Engineer: Which surface of the target does this nanobody cover?

Analyst: A helix face and the neighboring strands and loops of a pathogenicity island protein from the Staphylococcus intermedius group. All structures and binding effects here are computed, not measured.

Engineer: The target sequence is: MKFNVRVIMKQFTKFNEKLQDWSGDVITTGGFNLGESKSNNFYDVLEVLQDYYDVEENDIDIDTSSDGQITYLTFSIVEDANGLPVPETDGEYLTDYFVVVEKTEIVPFVKN

The starting nanobody is: ELQLVESGGGLVQAGGSLTVSCAASGFLSNFFLIGWSRQAPGKERELVAAILSDGKTKYADTVKGRFTISRDNAKNTLYLQMNSLKPEDTAMYYCAASSEIGYALDPDSYDYWGQGTQVTVSG

Here is the predicted structure of the unmutated complex.
């Protein structure tokens, strides 16, 4: 059994010092299919995603559906004008990422 | 099935620049992970640059700051701009693609490979 992985993102304007908040105008909202995993181990998928987005596991909110079929990963990245991750002090944008990791259908062997 | 054809290789002096291109017979937008690898004689393949479907890029430390990967979905073409070239950049350069999630700088993540274009840096 493998996982299908897709991402939904929402990007905000630079931090507003007067408001102490990233609540500026939303610049973009996007959705991308990241594909099917090569592994049937969720933590292998998580490790690849951490490498993709340069995020630590402790910065990711992980929530699994009650039936265990879908796991939601949420995290935020401060980015520069080129879309590269940077420290908050250097950032132009905040991007909220919602990653949906869903178990793929498997062929049962017991009931041909 | 996806076919990948590289072009633009050649001989260049150290410190010079070169852009290599990869034309695809299928839609590159159908692939999550697209990248450039290189292989020098007697060495293993190494991924030098990759671009994800959402536009994020990854670079090997040996080329970071000197190489830029990009793609043009309208032309179905992947590019690698190489600046400040060094003799150790001499290699056969291959483009590669994957429809499955995996480490961007790991050759085992890639399912489709081109035949390569030679880049030779003299100096």
């Amino acid at each position: 059994m493998k996982f299908n992985v897709r991402v939904i993102m929402k990007q905000f304007t630079k931090f507003n010092e007067k408001l102490q908040d990233w609540s500026g105008d939303v610049i973009t909202t996007g959705g991308f299919n990241l594909g099917e995993s090569k592994s049937n181990n969720f933590y292998d998928v998580l490790e690849v995603l951490q490498d993709y987005y340069d995020v630590e596991e402790n910065d990711i909110d992980i929530d699994t559906s009650s039936d265990g079929q879908i796991t939601y990963l949420t995290f935020s990245i401060v980015e520069d004008a080129n879309g590269l991750p940077v420290p908050e002090t250097d950032g132009e944008y905040l991007t909220d990422y919602f990653v949906v990791v869903e178990k793929t259908e498997i062929v049962p062997f017991v009931k041909n | 099935e996806l076919q990948l054809v590289e072009s633009g290789g050649g001989l260049v002096q150290a410190g010079g620049s070169l852009t290599v291109s990869c034309a695809a017979s299928g839609f590159l937008s159908n692939f999550f992970l697209i990248g450039w690898s290189r292989q020098a004689p007697g060495k293993e393949r190494e991924l030098v640059a990759a671009i994800l479907s959402d536009g994020k890029t990854k670079y090997a430390d040996t080329v970071k700051g000197r190489f830029t990967i990009s793609r043009d979905n309208a032309k179905n073409t992947l590019y690698l701009q190489m600046n400040s070239l060094k003799p150790e950049d001499t290699a056969m350069y291959y483009c590669a693609a994957s429809s499955e999630i995996g480490y961007a700088l790991d050759p085992d993540s890639y399912d489709y490979w081109g035949q390569g274009t030679q880049v030779t840096v003299s100096g």

What happens on changing the binder's isoleucine 101 to lysine, in CDR3?

Analyst: That is predicted to destabilize the complex greatly. Ile101 nestles among target Val5, Val48, Leu49 and Tyr52, pairing backbones with Glu36. The mutant has no reliable pose, probably because this greasy patch cannot accommodate a charge. The start remains our reference, the best design so far.

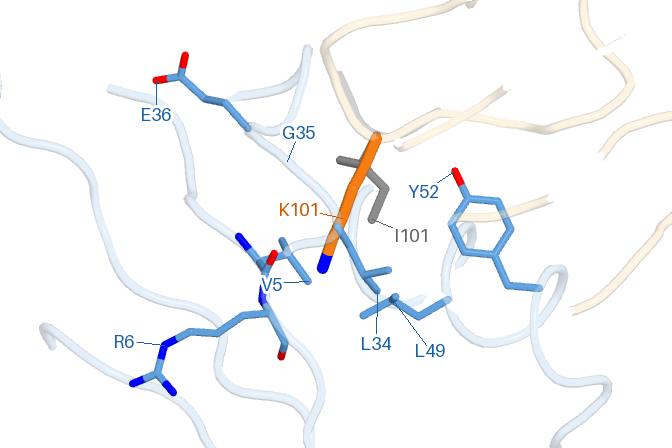
Isoleucine 101 (gray) to lysine (orange), overlaid on the earlier pose near target Val5, Leu49 and Tyr52 (blue). Dashes in these pictures mark polar contacts in a single prediction; a bond that most other predictions lack is treated as absent in the text.

Engineer: And phenylalanine 32 to methionine, in CDR1?

Analyst: This mutant is expected to be a stronger binder and becomes the reference. The ring touched target Leu34 and Tyr52, whereas flexible methionine lies along Asn33, Leu34 and Gly35. Binder Asp108 also gains a backbone hydrogen bond to target Lys38, which may help.

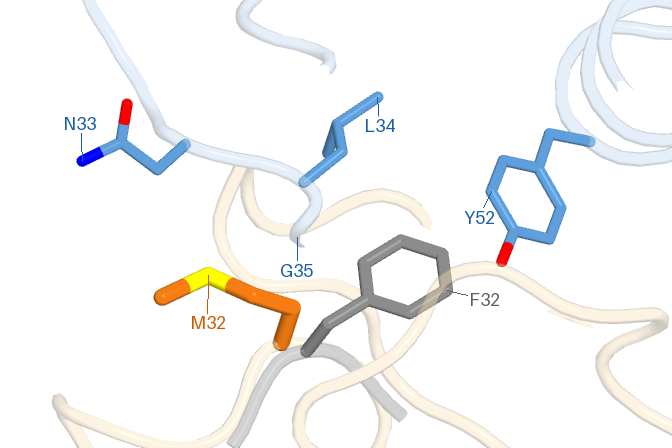
Phenylalanine 32 to methionine, beside target Asn33, Leu34, Gly35 and Tyr52.

Engineer: What about leucine 52 to phenylalanine, in CDR2?

Analyst: A much weaker binder is expected. Leucine rests against target Tyr52, and the mutant cannot be placed with confidence. The larger ring may not fit this arrangement.

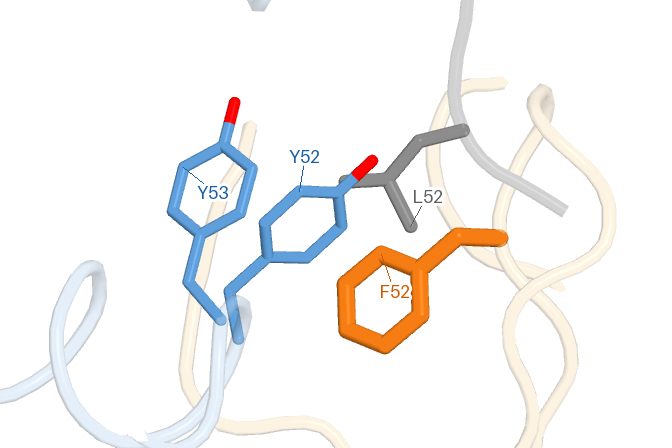
Leucine 52 to phenylalanine, beside target Tyr52 and Tyr53.

Engineer: Aspartate 54 to asparagine, in the same loop?

Analyst: It is predicted to destabilize the complex severely. Aspartate touches target Val7 and Phe32 and hydrogen-bonds to Tyr53. A neutral amide might hold that bond less well, though no dependable pose shows this.

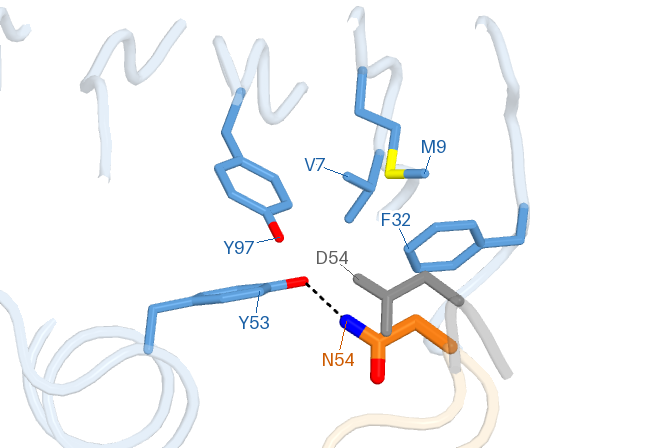
Aspartate 54 to asparagine, near target Val7, Phe32 and Tyr53.

Engineer: Suppose we combine serine 53 to glycine, aspartate 54 to arginine and glutamate 100 to tyrosine.

Analyst: That mutant is expected to be a far weaker binder, with no settled pose. Ser53 bonded to the backbone of target Asn33, Asp54 bonded to target Tyr53, and Glu100 lay against target Lys38. Disturbing any of these could be responsible.

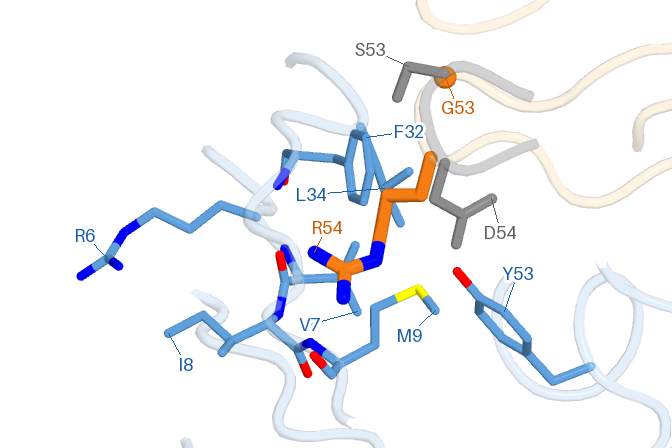
Aspartate 54 to arginine and serine 53 to glycine, overlaid on the earlier pose near target Val7, Phe32 and Tyr53.

Engineer: How does leucine 33 to arginine fare, in CDR1?

Analyst: It is predicted to stabilize the complex, and joins Met32 in the reference. Leucine only grazed target Tyr52, while the longer, polar arginine presses against it and forms a hydrogen bond. That apparently outweighs losing the backbone bonds from binder Asp108 and Ser109 to target Lys38.

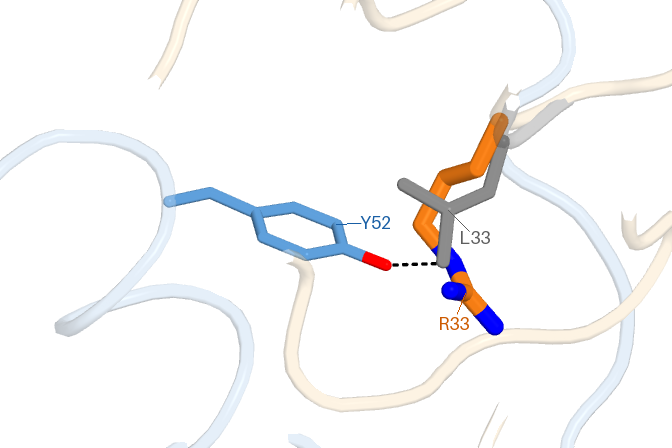
Leucine 33 to arginine, beside target Tyr52.

Engineer: With Arg33 present, what does leucine 52 to phenylalanine do?

Analyst: Again a much weaker binder is expected. The ring still meets target Tyr52, as binder Asp54 and Lys56 now do, but Arg33 loses its hold there. Phenylalanine may crowd it out.

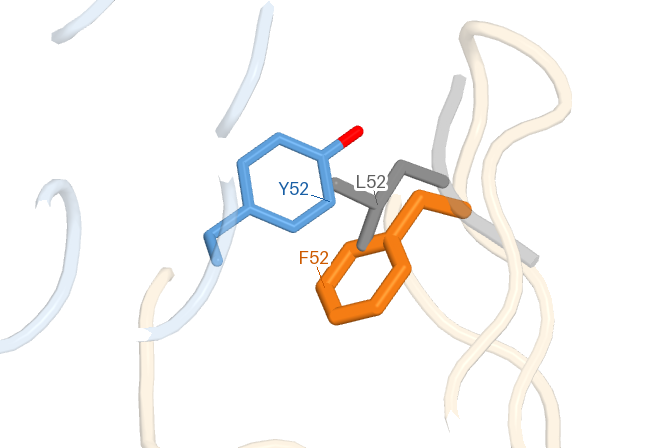
Leucine 52 to phenylalanine, beside target Tyr52.

Engineer: And aspartate 54 to alanine?

Analyst: This change is predicted to destabilize the complex sharply. Aspartate reached target Val7, Met9 and Phe32 and bonded to Tyr53. Alanine keeps only the Phe32 contact, so the missing polar group plausibly matters.

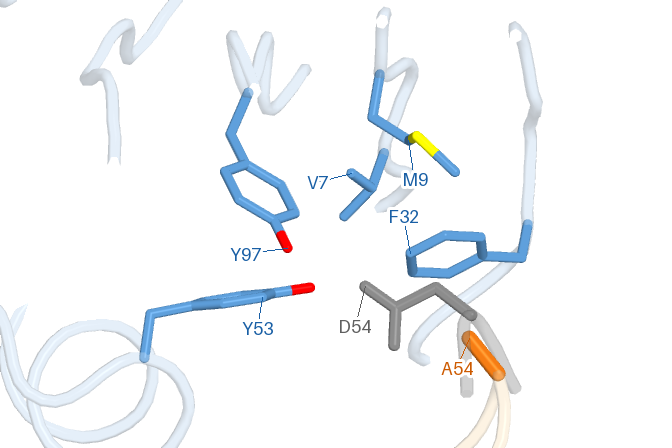
Aspartate 54 to alanine, near target Val7, Met9, Phe32 and Tyr53.

Engineer: What of methionine 32 to histidine, arginine 33 to phenylalanine and lysine 56 to asparagine?

Analyst: Together they are expected to give a far weaker binder. His32 keeps methionine's contacts and adds a bond to target Asn33's backbone, and Asn56 still touches target Tyr53. However, Phe33 only brushes target Tyr52, and binder Glu100 trades its salt bridge from target Lys38 to Lys2, nearing the like-charged Glu36. No single change can be blamed.

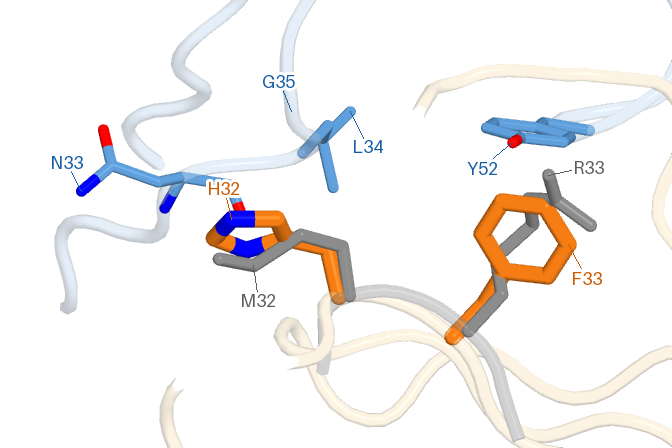
Methionine 32 to histidine and arginine 33 to phenylalanine, near target Asn33, Leu34 and Tyr52.

Engineer: What of methionine 32 to phenylalanine, leucine 52 to phenylalanine and aspartate 54 to asparagine?

Analyst: The combination is predicted to stabilize the complex and becomes the reference. The nanobody shifts: its Phe32 leaves target Asn33 and Gly35 to sit against Leu34, Val48 and Tyr52. Its Phe52 covers target Asp51 as well as Tyr52, and Asn54 bonds to the backbone of target Tyr52 instead of to Tyr53.

Binder Arg33 releases target Tyr52, Ser53 bonds to it instead, and Lys56 gains a salt bridge to target Asp51. Phe52 and Asn54 each fared badly alone, so the changes seem to depend on one another.

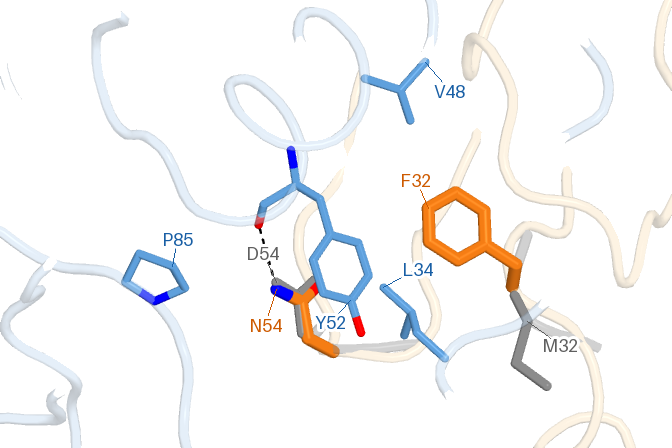
Aspartate 54 to asparagine and methionine 32 to phenylalanine, with the old binder overlaid on the new pose near target Leu34, Val48 and Tyr52.

Engineer: In CDR3, how about serine 98 to aspartate, serine 99 to aspartate and glutamate 100 to tyrosine?

Analyst: A far weaker binder is expected, and its placement is uncertain. The serines made little contact, but Glu100 formed salt bridges with target Lys2 and Lys38. Losing those, or adding acids near target Glu36, could explain it.

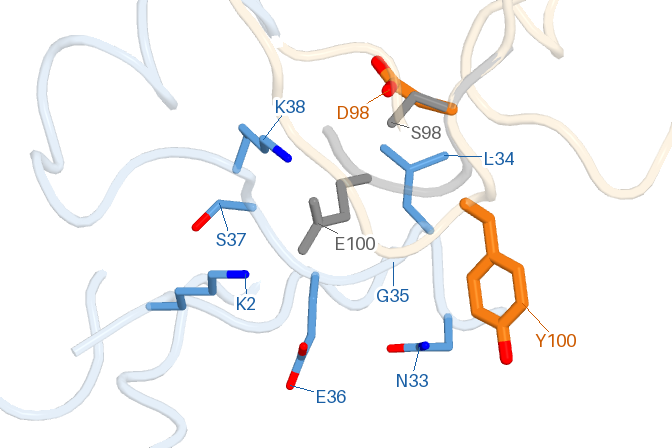
Glutamate 100 to tyrosine and serine 98 to aspartate, overlaid on the earlier pose near target Lys2, Glu36 and Lys38.

Engineer: And arginine 33 to tyrosine, serine 53 to tyrosine and aspartate 111 to lysine?

Analyst: These are predicted to destabilize the complex greatly. Position 33 had little contact to lose. Binder Tyr53 touches target Met9 and Tyr52 without serine's hydrogen bond, and Asn54's bond disappears too. Reversing the charge at 111 removes a salt bridge to target Lys38. Their separate costs are unresolved.

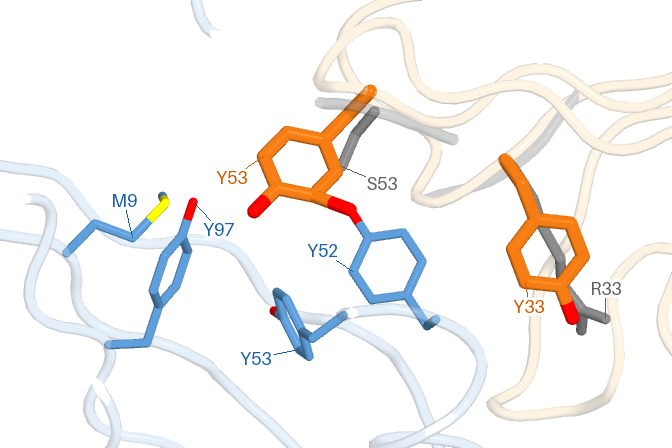
Serine 53 to tyrosine and arginine 33 to tyrosine, with the old binder overlaid on the new pose near target Met9 and Tyr52.

Engineer: Isoleucine 101 to arginine?

Analyst: The mutant is expected to be a much weaker binder and finds no convincing pose. Isoleucine sits against target Val5, Leu34 and Val48, with backbone bonds to Glu36 and Lys38. As with lysine, burying a charge is the likely problem.

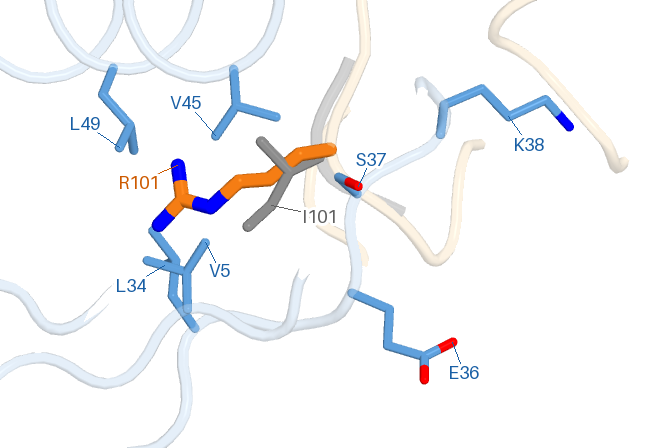
Isoleucine 101 to arginine, overlaid on the earlier pose near target Val5, Leu34 and Glu36.

Engineer: What does phenylalanine 52 to isoleucine do?

Analyst: It is predicted to destabilize the complex considerably. Isoleucine retains target Tyr52 but loses Asp51, and the pose moves, taking binder Phe32 off target Val48 and Tyr52. The broad ring at 52 may brace the reference's arrangement.

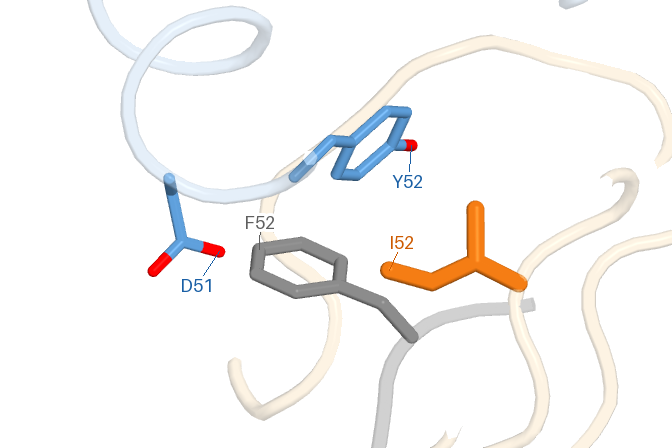
Phenylalanine 52 to isoleucine, beside target Asp51 and Tyr52.

Engineer: Asparagine 54 to tyrosine?

Analyst: Here a far weaker binder is expected, without a trustworthy pose. A bulky ring probably cannot reproduce the compact amide's bond to the backbone of target Tyr52.

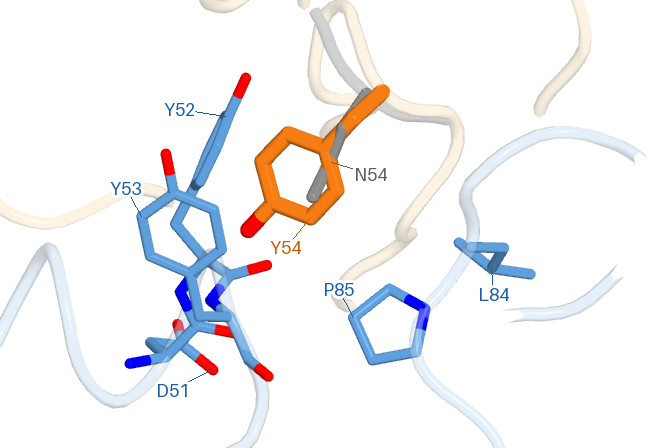
Asparagine 54 to tyrosine, overlaid on the earlier pose near target Tyr52, Leu84 and Pro85.

Engineer: And phenylalanine 32 to leucine?

Analyst: That is predicted to destabilize the complex severely, leaving the pose uncertain. Leucine may not span target Leu34, Val48 and Tyr52 as the ring does. Methionine was favored earlier, so this preference seems tied to the shifted pose.

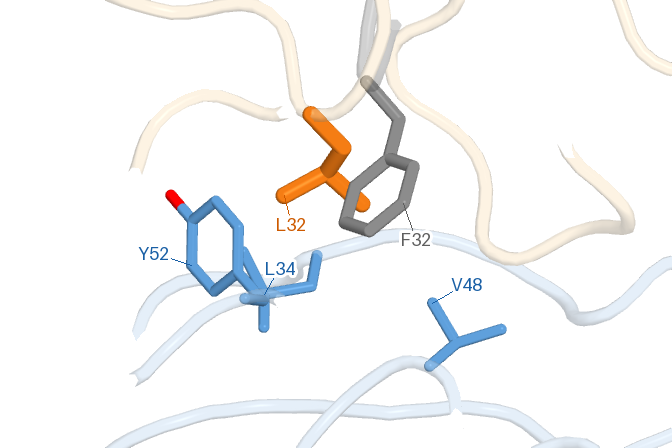
Phenylalanine 32 to leucine, beside target Leu34, Val48 and Tyr52.

Engineer: How about phenylalanine 52 to threonine, asparagine 54 to glycine and tyrosine 103 to arginine?

Analyst: This mutant is expected to be a much weaker binder, with no reliable placement. Tyr103 lay against target Val48 and hydrogen-bonded to Asp44 and Glu47, while the two CDR2 residues held target Asp51 and Tyr52. All three gripped the helix, so each change could contribute.

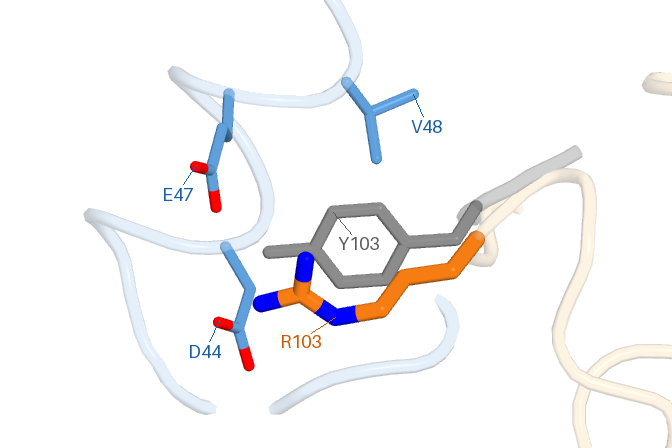
Tyrosine 103 to arginine, overlaid on the earlier pose near target Asp44, Glu47 and Val48.

Engineer: Which design comes out best overall?

Analyst: The one carrying leucine 33 to arginine, leucine 52 to phenylalanine and aspartate 54 to asparagine, with Phe32 restored. Its interface is confidently modelled, and it is expected to be a far stronger binder than the start.

Its sequence is: ELQLVESGGGLVQAGGSLTVSCAASGFLSNFFRIGWSRQAPGKERELVAAIFSNGKTKYADTVKGRFTISRDNAKNTLYLQMNSLKPEDTAMYYCAASSEIGYALDPDSYDYWGQGTQVTVSG

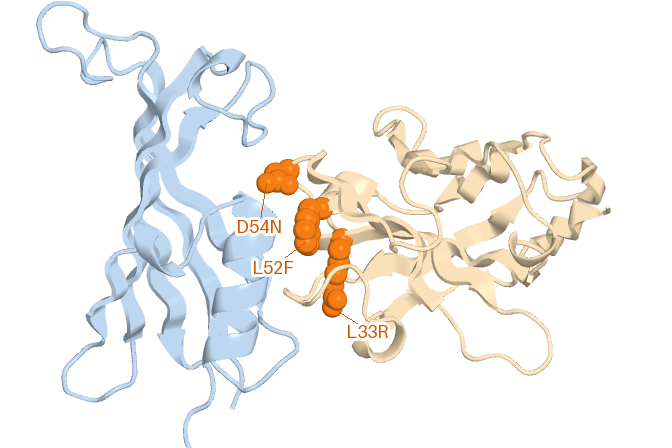
The whole final complex, with the target pale blue, the binder pale orange and side chains differing from the start as orange spheres.

Engineer: So what does this target want from a binder?

Analyst: The predictions favor a hydrophobic center, with binder Ile101 against target Val5, Leu34 and Val48, and aromatic rings at binder positions 32, 52 and 103 along the helix. Small polar residues at 53 and 54 hydrogen-bond to target Tyr52. Phe32, Phe52 and Asn54 are favored as a set, while Arg33's earlier benefit may not persist in that pose.

Complementary charges line the rim: binder Lys56 and Lys58 meet target Asp51, and binder Glu100 and Asp111 meet target Lys38. No mutant isolates these charges or Tyr103, so their value is inferred mainly from contacts. The predictions argue against a positive charge at 101, a bulky residue at 54, and smaller aliphatic replacements for the rings at 32 and 52 once that set is in place.